The residue that set this site apart was a glutamate, flanked by a proline and a leucine in a short helix of hydrogenase maturation protease from Nitriliruptor sp. Enzymes of this family trim the hydrogenase large subunit late in its maturation. The binder was a nanobody, and each mutant carried one substitution on the best design so far, called the template here. Structures and binding effects alike were computational calls, resting on how a structure prediction model scored the interface; nothing was measured.

Target sequence: MLVIGVGSLLRTDDAVGRVVADRLEALHLDDVEVASVHQLTPELAPSFDRRRLVVIVDAAVDVAQLTVSPIEIDGSGELMTHHLGPAGLLSFAAKLGWRPERAVAVRIPVRDLEVGTELSGEGAGLVEQALTEVRALLHSLR

Starting nanobody sequence: QVQLQESGGGLVQAGGSLRLSCAASGNTSILKVMGWYRQAPGKEREFVAAIIRSGRTGYADSVKGRFTISRDNAKNTVYLQMNSLKPEDTAVYYCASGSNDYWGQGTQVTVSS

Backbone model:
Amino acid sequence: MLVIGVGSLLRTDDAVGRVVADRLEALHLDDVEVASVHQLTPELAPSFDRRRLVVIVDAAVDVAQLTVSPIEIDGSGELMTHHLGPAGLLSFAAKLGWRPERAVAVRIPVRDLEVGTELSGEGAGLVEQALTEVRALLHSLR
Amino acid sequence: QVQLQESGGGLVQAGGSLRLSCAASGNTSILKVMGWYRQAPGKEREFVAAIIRSGRTGYADSVKGRFTISRDNAKNTVYLQMNSLKPEDTAVYYCASGSNDYWGQGTQVTVSS
């Protein structure tokens, strides 16, 4: 199982995905590999191959609440080295034969994207909620 | 900060081999995924191969069976063994951890017929 946390550590609540990933890595869960990254890029694609579950955790400004949803994989897979989203990356990976069994996006609502290295109180609370949801997803495969 | 430095490029005849190296320095603990990209004149940069810290690898279809990526975590170095080289492999090869926006300067590989 693979969990990827995405975001900037220099922009307050934009770091929430990476904080969740770092917290999960510190738990040393069996059969769970964790990555904390600034952005999604093509070199991540081979790591998806035949994973039972891939979870991508990221901040979102366009959701009112924390969301957990399937990532759509259509296999068209255009290579984009800059603003590659979860669906784009997984479709690229699938075209090259690196398809997971399941892929899920956990999108964390954020309001504070100012320059800063500390989470807001709202951001910290959402990290705890996201951690609970990701751990529930990982447990569902037992 | 992380710095990436490629070496091992050069001129080789078709059917020949080259081994590229990518040395990483700085805060390398954040480099869980490393890869190679290449860019031929007049073309977009394309993915070649990747390796994750656990040793799992992947290759673009155009290089499968000819190229092998490997990693020495103790040396923070990634390698690309390129065998059975073809003229269409001619490009500048870049080592990258693009997920954290780290790129090397590139090394030229030229395959003559």

Numbering ran sequentially along each chain, not by an antibody scheme. The distinctive glutamate was Glu43 of the target. In the starting model, the binder's framework Tyr37 hydrogen-bonded to both its side chain and its backbone, while binder residues Val33, Ala50 and Phe47 lay against it. Phe47 also covered the target's Pro42, Phe92 and Trp98. At one edge, the binder's Lys32 formed a salt bridge with the target's Glu25. In CDR3, Gly98 and Ser99 used their backbones to hydrogen-bond with the target's loop from His38 to Thr41 and with Glu43. The site was thus a greasy patch with a charged residue in its midst, bordered by a loop that offered backbone hydrogen bonds.

The first mutant, valine 33 to isoleucine, underperformed the template by a wide margin in silico. Val33, in CDR1, had rested against the target's Glu43 and Leu44. With isoleucine the model could not place the interface with confidence, so there were no new contacts to compare. Isoleucine is just as greasy but larger, which suggests that space was limited here. The template stayed as it was.

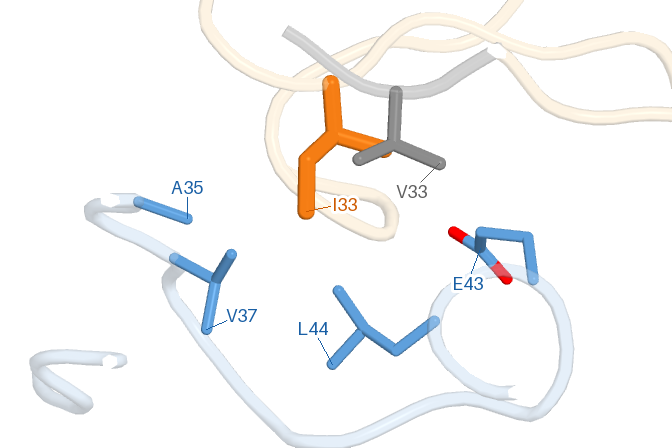
Close-up of valine 33 to isoleucine, with the old side chain in gray, the new one in orange and target residues Ala35, Val37, Glu43 and Leu44 in blue. Each close-up shows one of several predicted models, with close polar atoms joined by dashes; the text goes by what most predictions agree on, which may be fewer bonds.

Next came glycine 58 to tyrosine in CDR2, and predicted affinity was far lower. Gly58 had only grazed the target's Pro46 and Trp98, and the tyrosine mutant gave no dependable interface. A likely reason is bulk, since glycine has no side chain and tyrosine has a large one. The substitution was dropped.

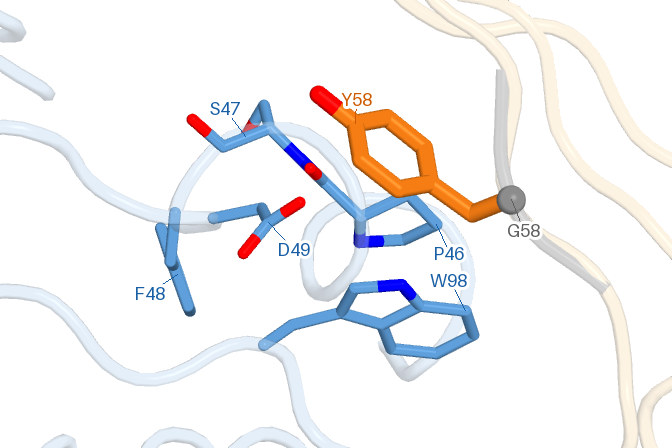
Close-up of glycine 58 to tyrosine, laid onto the earlier design's pose, with target residues Pro46, Ser47, Phe48, Asp49 and Trp98.

Serine 54 to arginine, also in CDR2, was predicted to boost binding, and it became part of the template. The contacts did not explain why. Ser54 had lightly touched the target's Glu33, whereas Arg54 made no lasting contact with the target at all. Elsewhere, the binder's Asn100 lost its hydrogen bond to the backbone of the target's His38, which would not be expected to help.

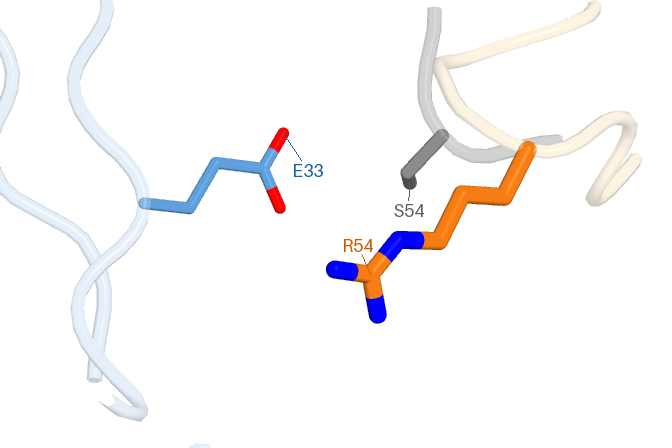
Close-up of serine 54 to arginine, with target residue Glu33.

On that new template, serine 99 to valine in CDR3 ranked worse in silico. Ser99 had sat against the target's Val37 and Leu44, with its backbone hydrogen-bonded to His38, Gln39, Thr41 and Glu43. Val99 kept all of this and added contact with Glu43, but the binder's Val33 lost its hold on Leu44. That loss may have offset the gain, though the contacts alone could not settle it. Serine was retained.

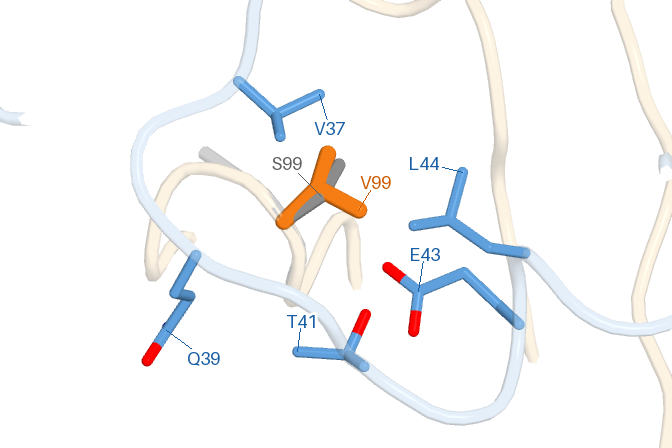
Close-up of serine 99 to valine, with target residues Val37, Gln39, Thr41, Glu43 and Leu44.

Arginine 56 to phenylalanine was predicted to diminish binding strongly. In the template, this CDR2 arginine formed a salt bridge with the target's Asp49 while lying close to Arg50, a positive charge like its own. The phenylalanine mutant had no reliable pose. Phenylalanine carries no charge, so it could not have replaced the salt bridge, and that probably counted against it. Arg56 stayed.

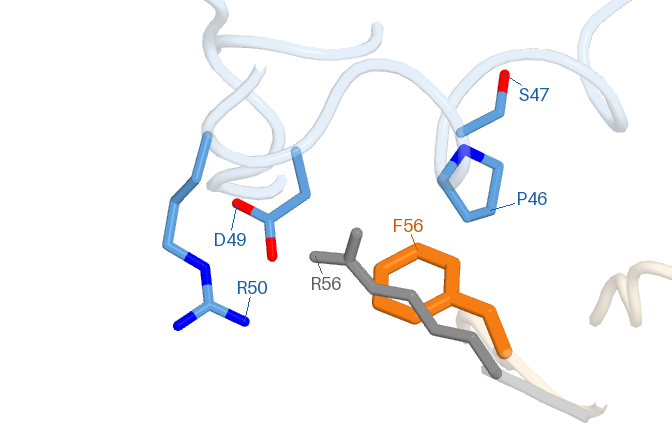
Close-up of arginine 56 to phenylalanine, with target residues Pro46, Ser47, Asp49 and Arg50.

Position 99 was then tested in the other direction, with serine 99 to glycine, and the mutant ranked far worse in silico. Ser99 still had the contacts described above, to Val37 and Leu44 through packing and to the target's loop through its backbone. With glycine, the interface was no longer modelled confidently. Removing the side chain took away whatever it had given to the packing, a plausible cause of the drop. The template did not change.

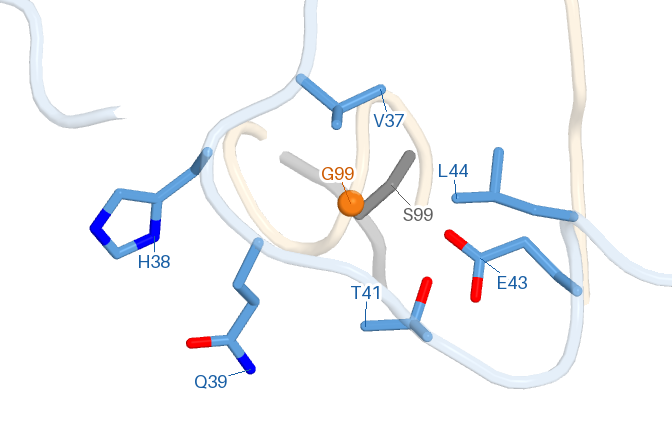
Close-up of serine 99 to glycine, with target residues Val37, His38, Gln39, Thr41, Glu43 and Leu44.

Glycine 58 to tyrosine returned, this time alongside Arg54, and again fell far below the template in predicted affinity. Gly58 still lay at the margin of Pro46 and Trp98 on the target, and the mutant's placement was again uncertain. The result was consistent with tyrosine being too bulky for this spot, with or without Arg54. Gly58 remained.

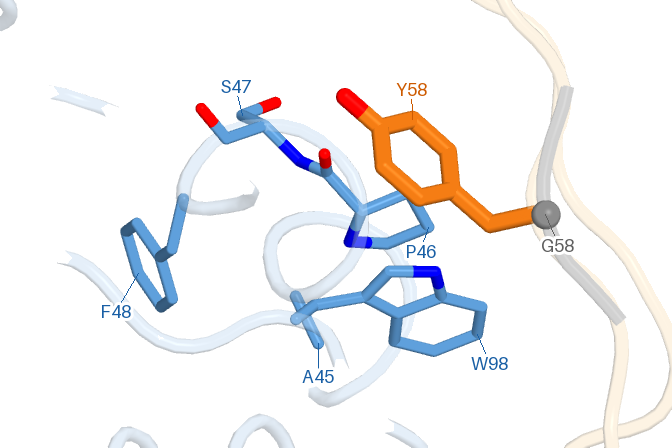
Close-up of glycine 58 to tyrosine on the later template, laid onto the earlier design's pose, with target residues Ala45, Pro46, Ser47, Phe48 and Trp98.

Glycine 98 to serine in CDR3 also underperformed by a wide margin in silico. The backbone of Gly98 had hydrogen-bonded to the target's Gln39 and Glu43. The model gave no trustworthy arrangement for the serine version. Serine is small, so even a modest side chain seemed unwelcome here, and glycine was kept.

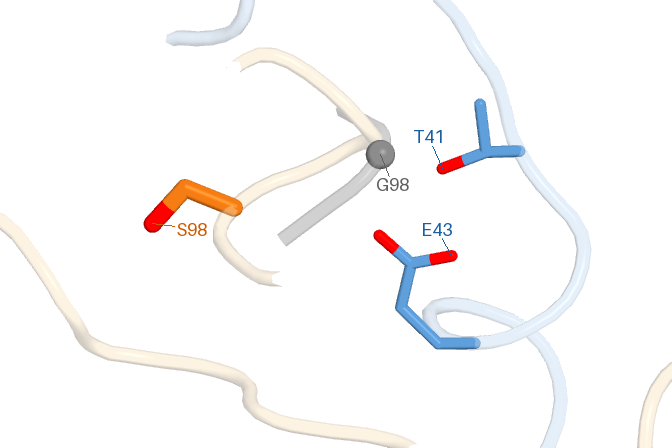
Close-up of glycine 98 to serine, laid onto the earlier design's pose, with target residues Thr41 and Glu43.

Tyrosine 59 to tryptophan, at the end of CDR2, gave a far lower predicted affinity. Both the old and the new side chain only skimmed the target's Leu96 and Trp98. The one recorded change was that the binder's Arg54 now lay near the target's Arg51, a pairing of like charges. That may have been unfavorable, but it hardly accounted for so large a drop. Tyr59 was retained.

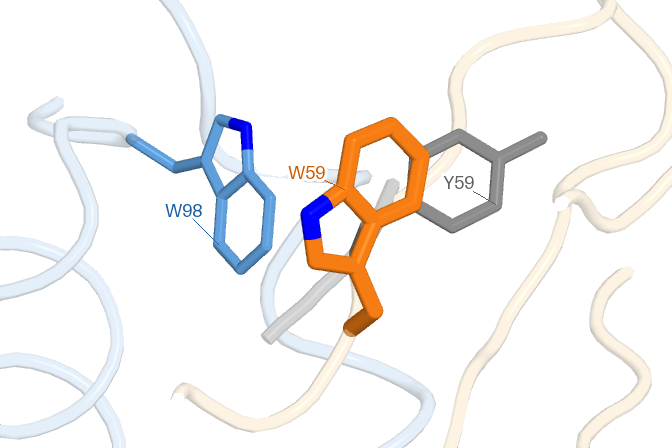
Close-up of tyrosine 59 to tryptophan, with target residue Trp98.

Serine 97 to isoleucine, at the start of CDR3, ranked far worse in silico. Ser97 had made only slight contact with the target's Glu43, and the mutant yielded no settled pose. Isoleucine is larger and greasy, a doubtful neighbor for a charged glutamate, which may be why it fared badly. Serine stayed in the template.

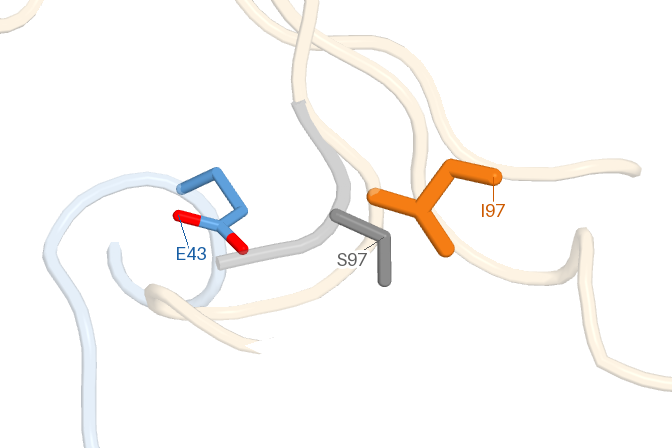
Close-up of serine 97 to isoleucine, laid onto the earlier design's pose, with target residue Glu43.

Isoleucine 52 to phenylalanine in CDR2 outperformed the template in silico and was carried forward. Ile52 had leaned on the target's Ser47 alone, whereas Phe52 reached Leu44, Pro46 and Ser47. In exchange, the binder's Val33 gave up Leu44 and its Ala50 gave up Pro46. A larger aromatic side chain covering more of the greasy surface probably outweighed those losses.

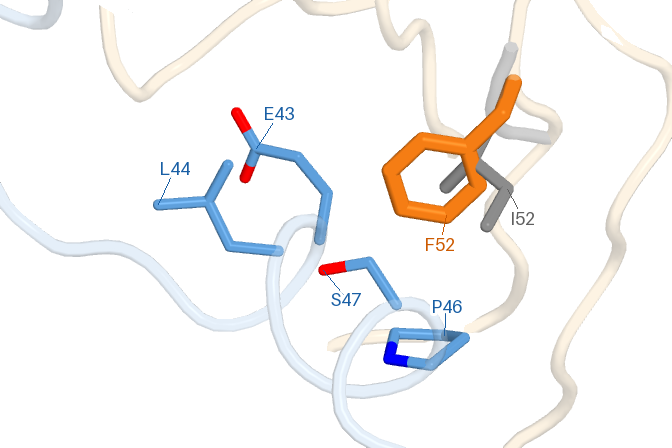
Close-up of isoleucine 52 to phenylalanine, with target residues Glu43, Leu44, Pro46 and Ser47.

With Phe52 in place, glycine 98 to aspartate was predicted to diminish binding strongly. Gly98 was still bonding through its backbone to the target's Gln39 and Glu43, and the aspartate mutant could not be positioned with confidence. Aspartate added both a side chain and a negative charge near the negative Glu43, and either could have hurt. The glycine was left alone.

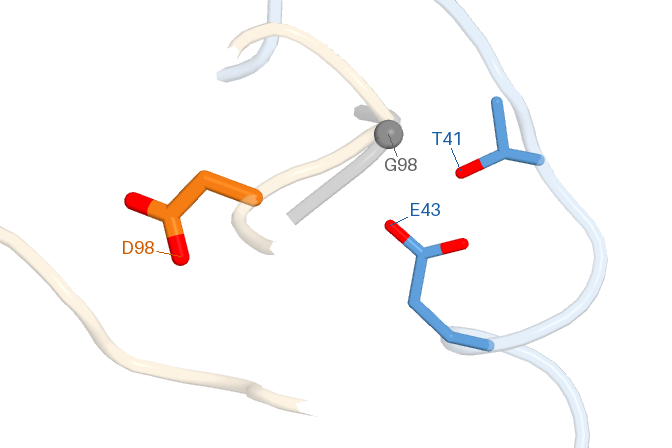
Close-up of glycine 98 to aspartate, laid onto the earlier design's pose, with target residues Thr41 and Glu43.

Valine 33 to tyrosine was likewise far worse in predicted affinity. By this stage Val33 touched only Glu43 of the target, and the tyrosine version had no pose worth trusting. As with isoleucine, the newcomer was larger than valine, in keeping with tight quarters around this CDR1 position. Val33 stayed.

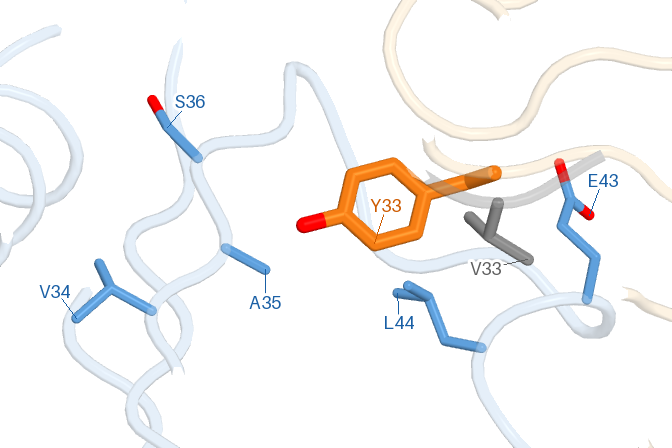
Close-up of valine 33 to tyrosine, with target residues Val34, Ala35, Ser36, Glu43 and Leu44.

Threonine 57 to alanine, in CDR2, ranked worse in silico. Thr57 had just brushed the target's Pro46, and Ala57 lost even that. Meanwhile two hydrogen bonds appeared, from the binder's Arg56 to the backbone of the target's Asp49 and from its Asn100 to the backbone of His38. On contacts alone the mutant might have looked improved, so its lower rank went unexplained. Threonine was kept.

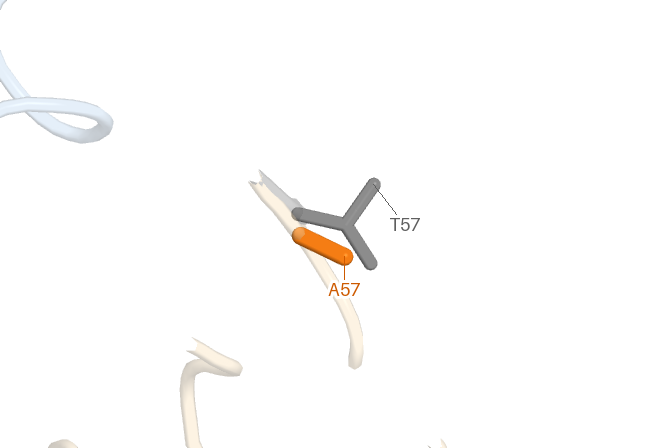
Close-up of threonine 57 to alanine, where no target residue lies close enough to be drawn.

Serine 99 to valine was tried again, now beside Phe52, and this time it was predicted to boost binding; Val99 joined the template. Its own contacts matched those of the earlier attempt: Val37, Glu43 and Leu44 against the side chain, and the same backbone hydrogen bonds. The difference lay in the surroundings. Val33 had already released Leu44 when Phe52 came in, so Val99 no longer cost that contact, which may be why the verdict reversed.

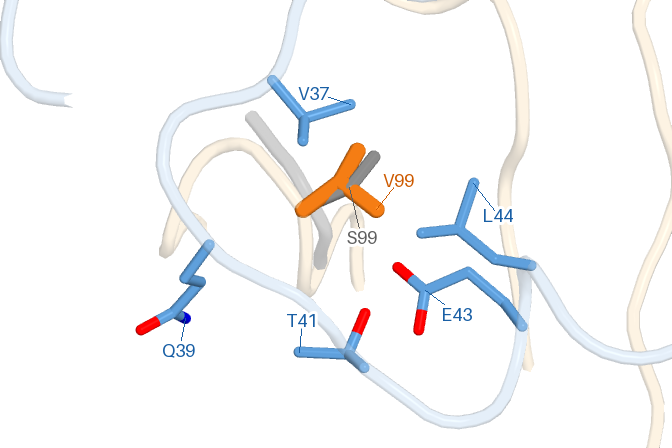
Close-up of serine 99 to valine on the template with Phe52, with target residues Val37, Gln39, Thr41, Glu43 and Leu44.

Glycine 58 to serine underperformed by a wide margin in silico. Gly58 had kept its faint contact with the target's Pro46 and Trp98, and the serine mutant lacked a confident interface. Since serine is far smaller than tyrosine, the position appeared to resist side chains in general. Glycine remained.

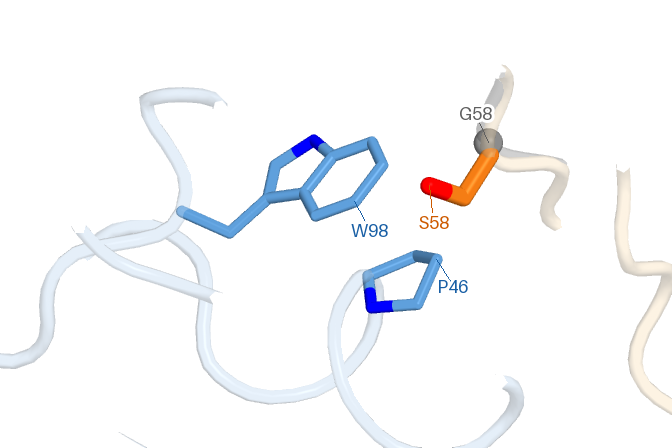
Close-up of glycine 58 to serine, laid onto the earlier design's pose, with target residues Pro46 and Trp98.

Arginine 56 to histidine also ranked worse in silico, though not by the wide margin seen with phenylalanine. Arg56 now formed a salt bridge with the target's Glu33 and lay against Pro46 and Ser47, despite the nearby positive charge of Arg51. His56 kept only Pro46. Histidine is mostly uncharged at neutral pH, so the lost salt bridge was a likely cause. Arginine was retained.

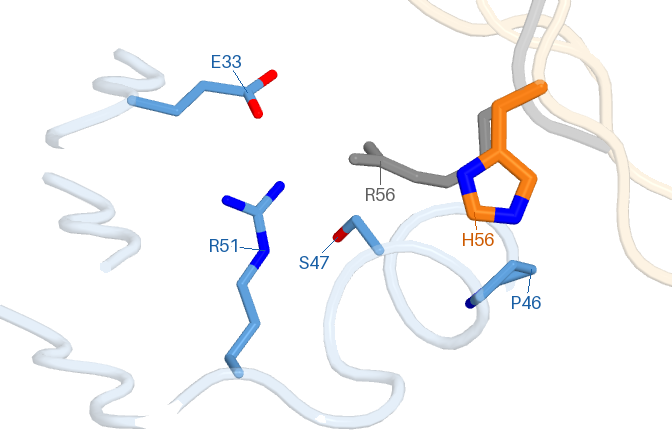
Close-up of arginine 56 to histidine, with target residues Glu33, Pro46, Ser47 and Arg51.

The best design overall was therefore the template carrying Phe52, Arg54 and Val99, and its predicted affinity was far higher than that of the starting nanobody. Its interface was modelled with confidence. Lys32, Tyr37 and Phe47 of the binder held their original partners, and framework residues Glu44 and Asp61 now rested against the target's Thr81 and Leu96.

Final nanobody sequence: QVQLQESGGGLVQAGGSLRLSCAASGNTSILKVMGWYRQAPGKEREFVAAIFRRGRTGYADSVKGRFTISRDNAKNTVYLQMNSLKPEDTAVYYCASGVNDYWGQGTQVTVSS

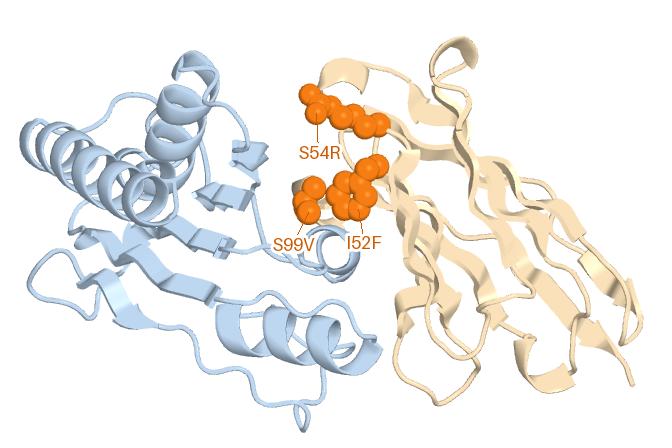
The whole final complex, with the target in pale blue, the binder in pale orange and the side chains that differ from the start, Phe52, Arg54 and Val99, as orange spheres.

For this target, the predictions favored a binder that surrounded Glu43 and covered the greasy surface beside it. Framework Tyr37 and Phe47 supplied much of that contact, but neither was varied, so their importance was inferred from the models alone. At position 52, a large aromatic side chain was favored over isoleucine for covering Leu44, Pro46 and Ser47. At 56, a positively charged arginine was preferred to both phenylalanine and histidine, and it found an acidic partner on the target in each template where it was tested. Position 33 favored valine over the larger isoleucine and tyrosine.

In CDR3, the predictions favored leaving Gly98 bare, since both serine and aspartate fared badly, and keeping a side chain at 99, where glycine did. Valine at 99 was favored only once Phe52 was present, so that pair was best considered together. Gly58 was also best left without a side chain, and single trials spoke against isoleucine at 97, tryptophan at 59 and alanine at 57. Arginine at 54 was favored for reasons the contacts did not show, which made it a result to use but not yet a rule to generalize.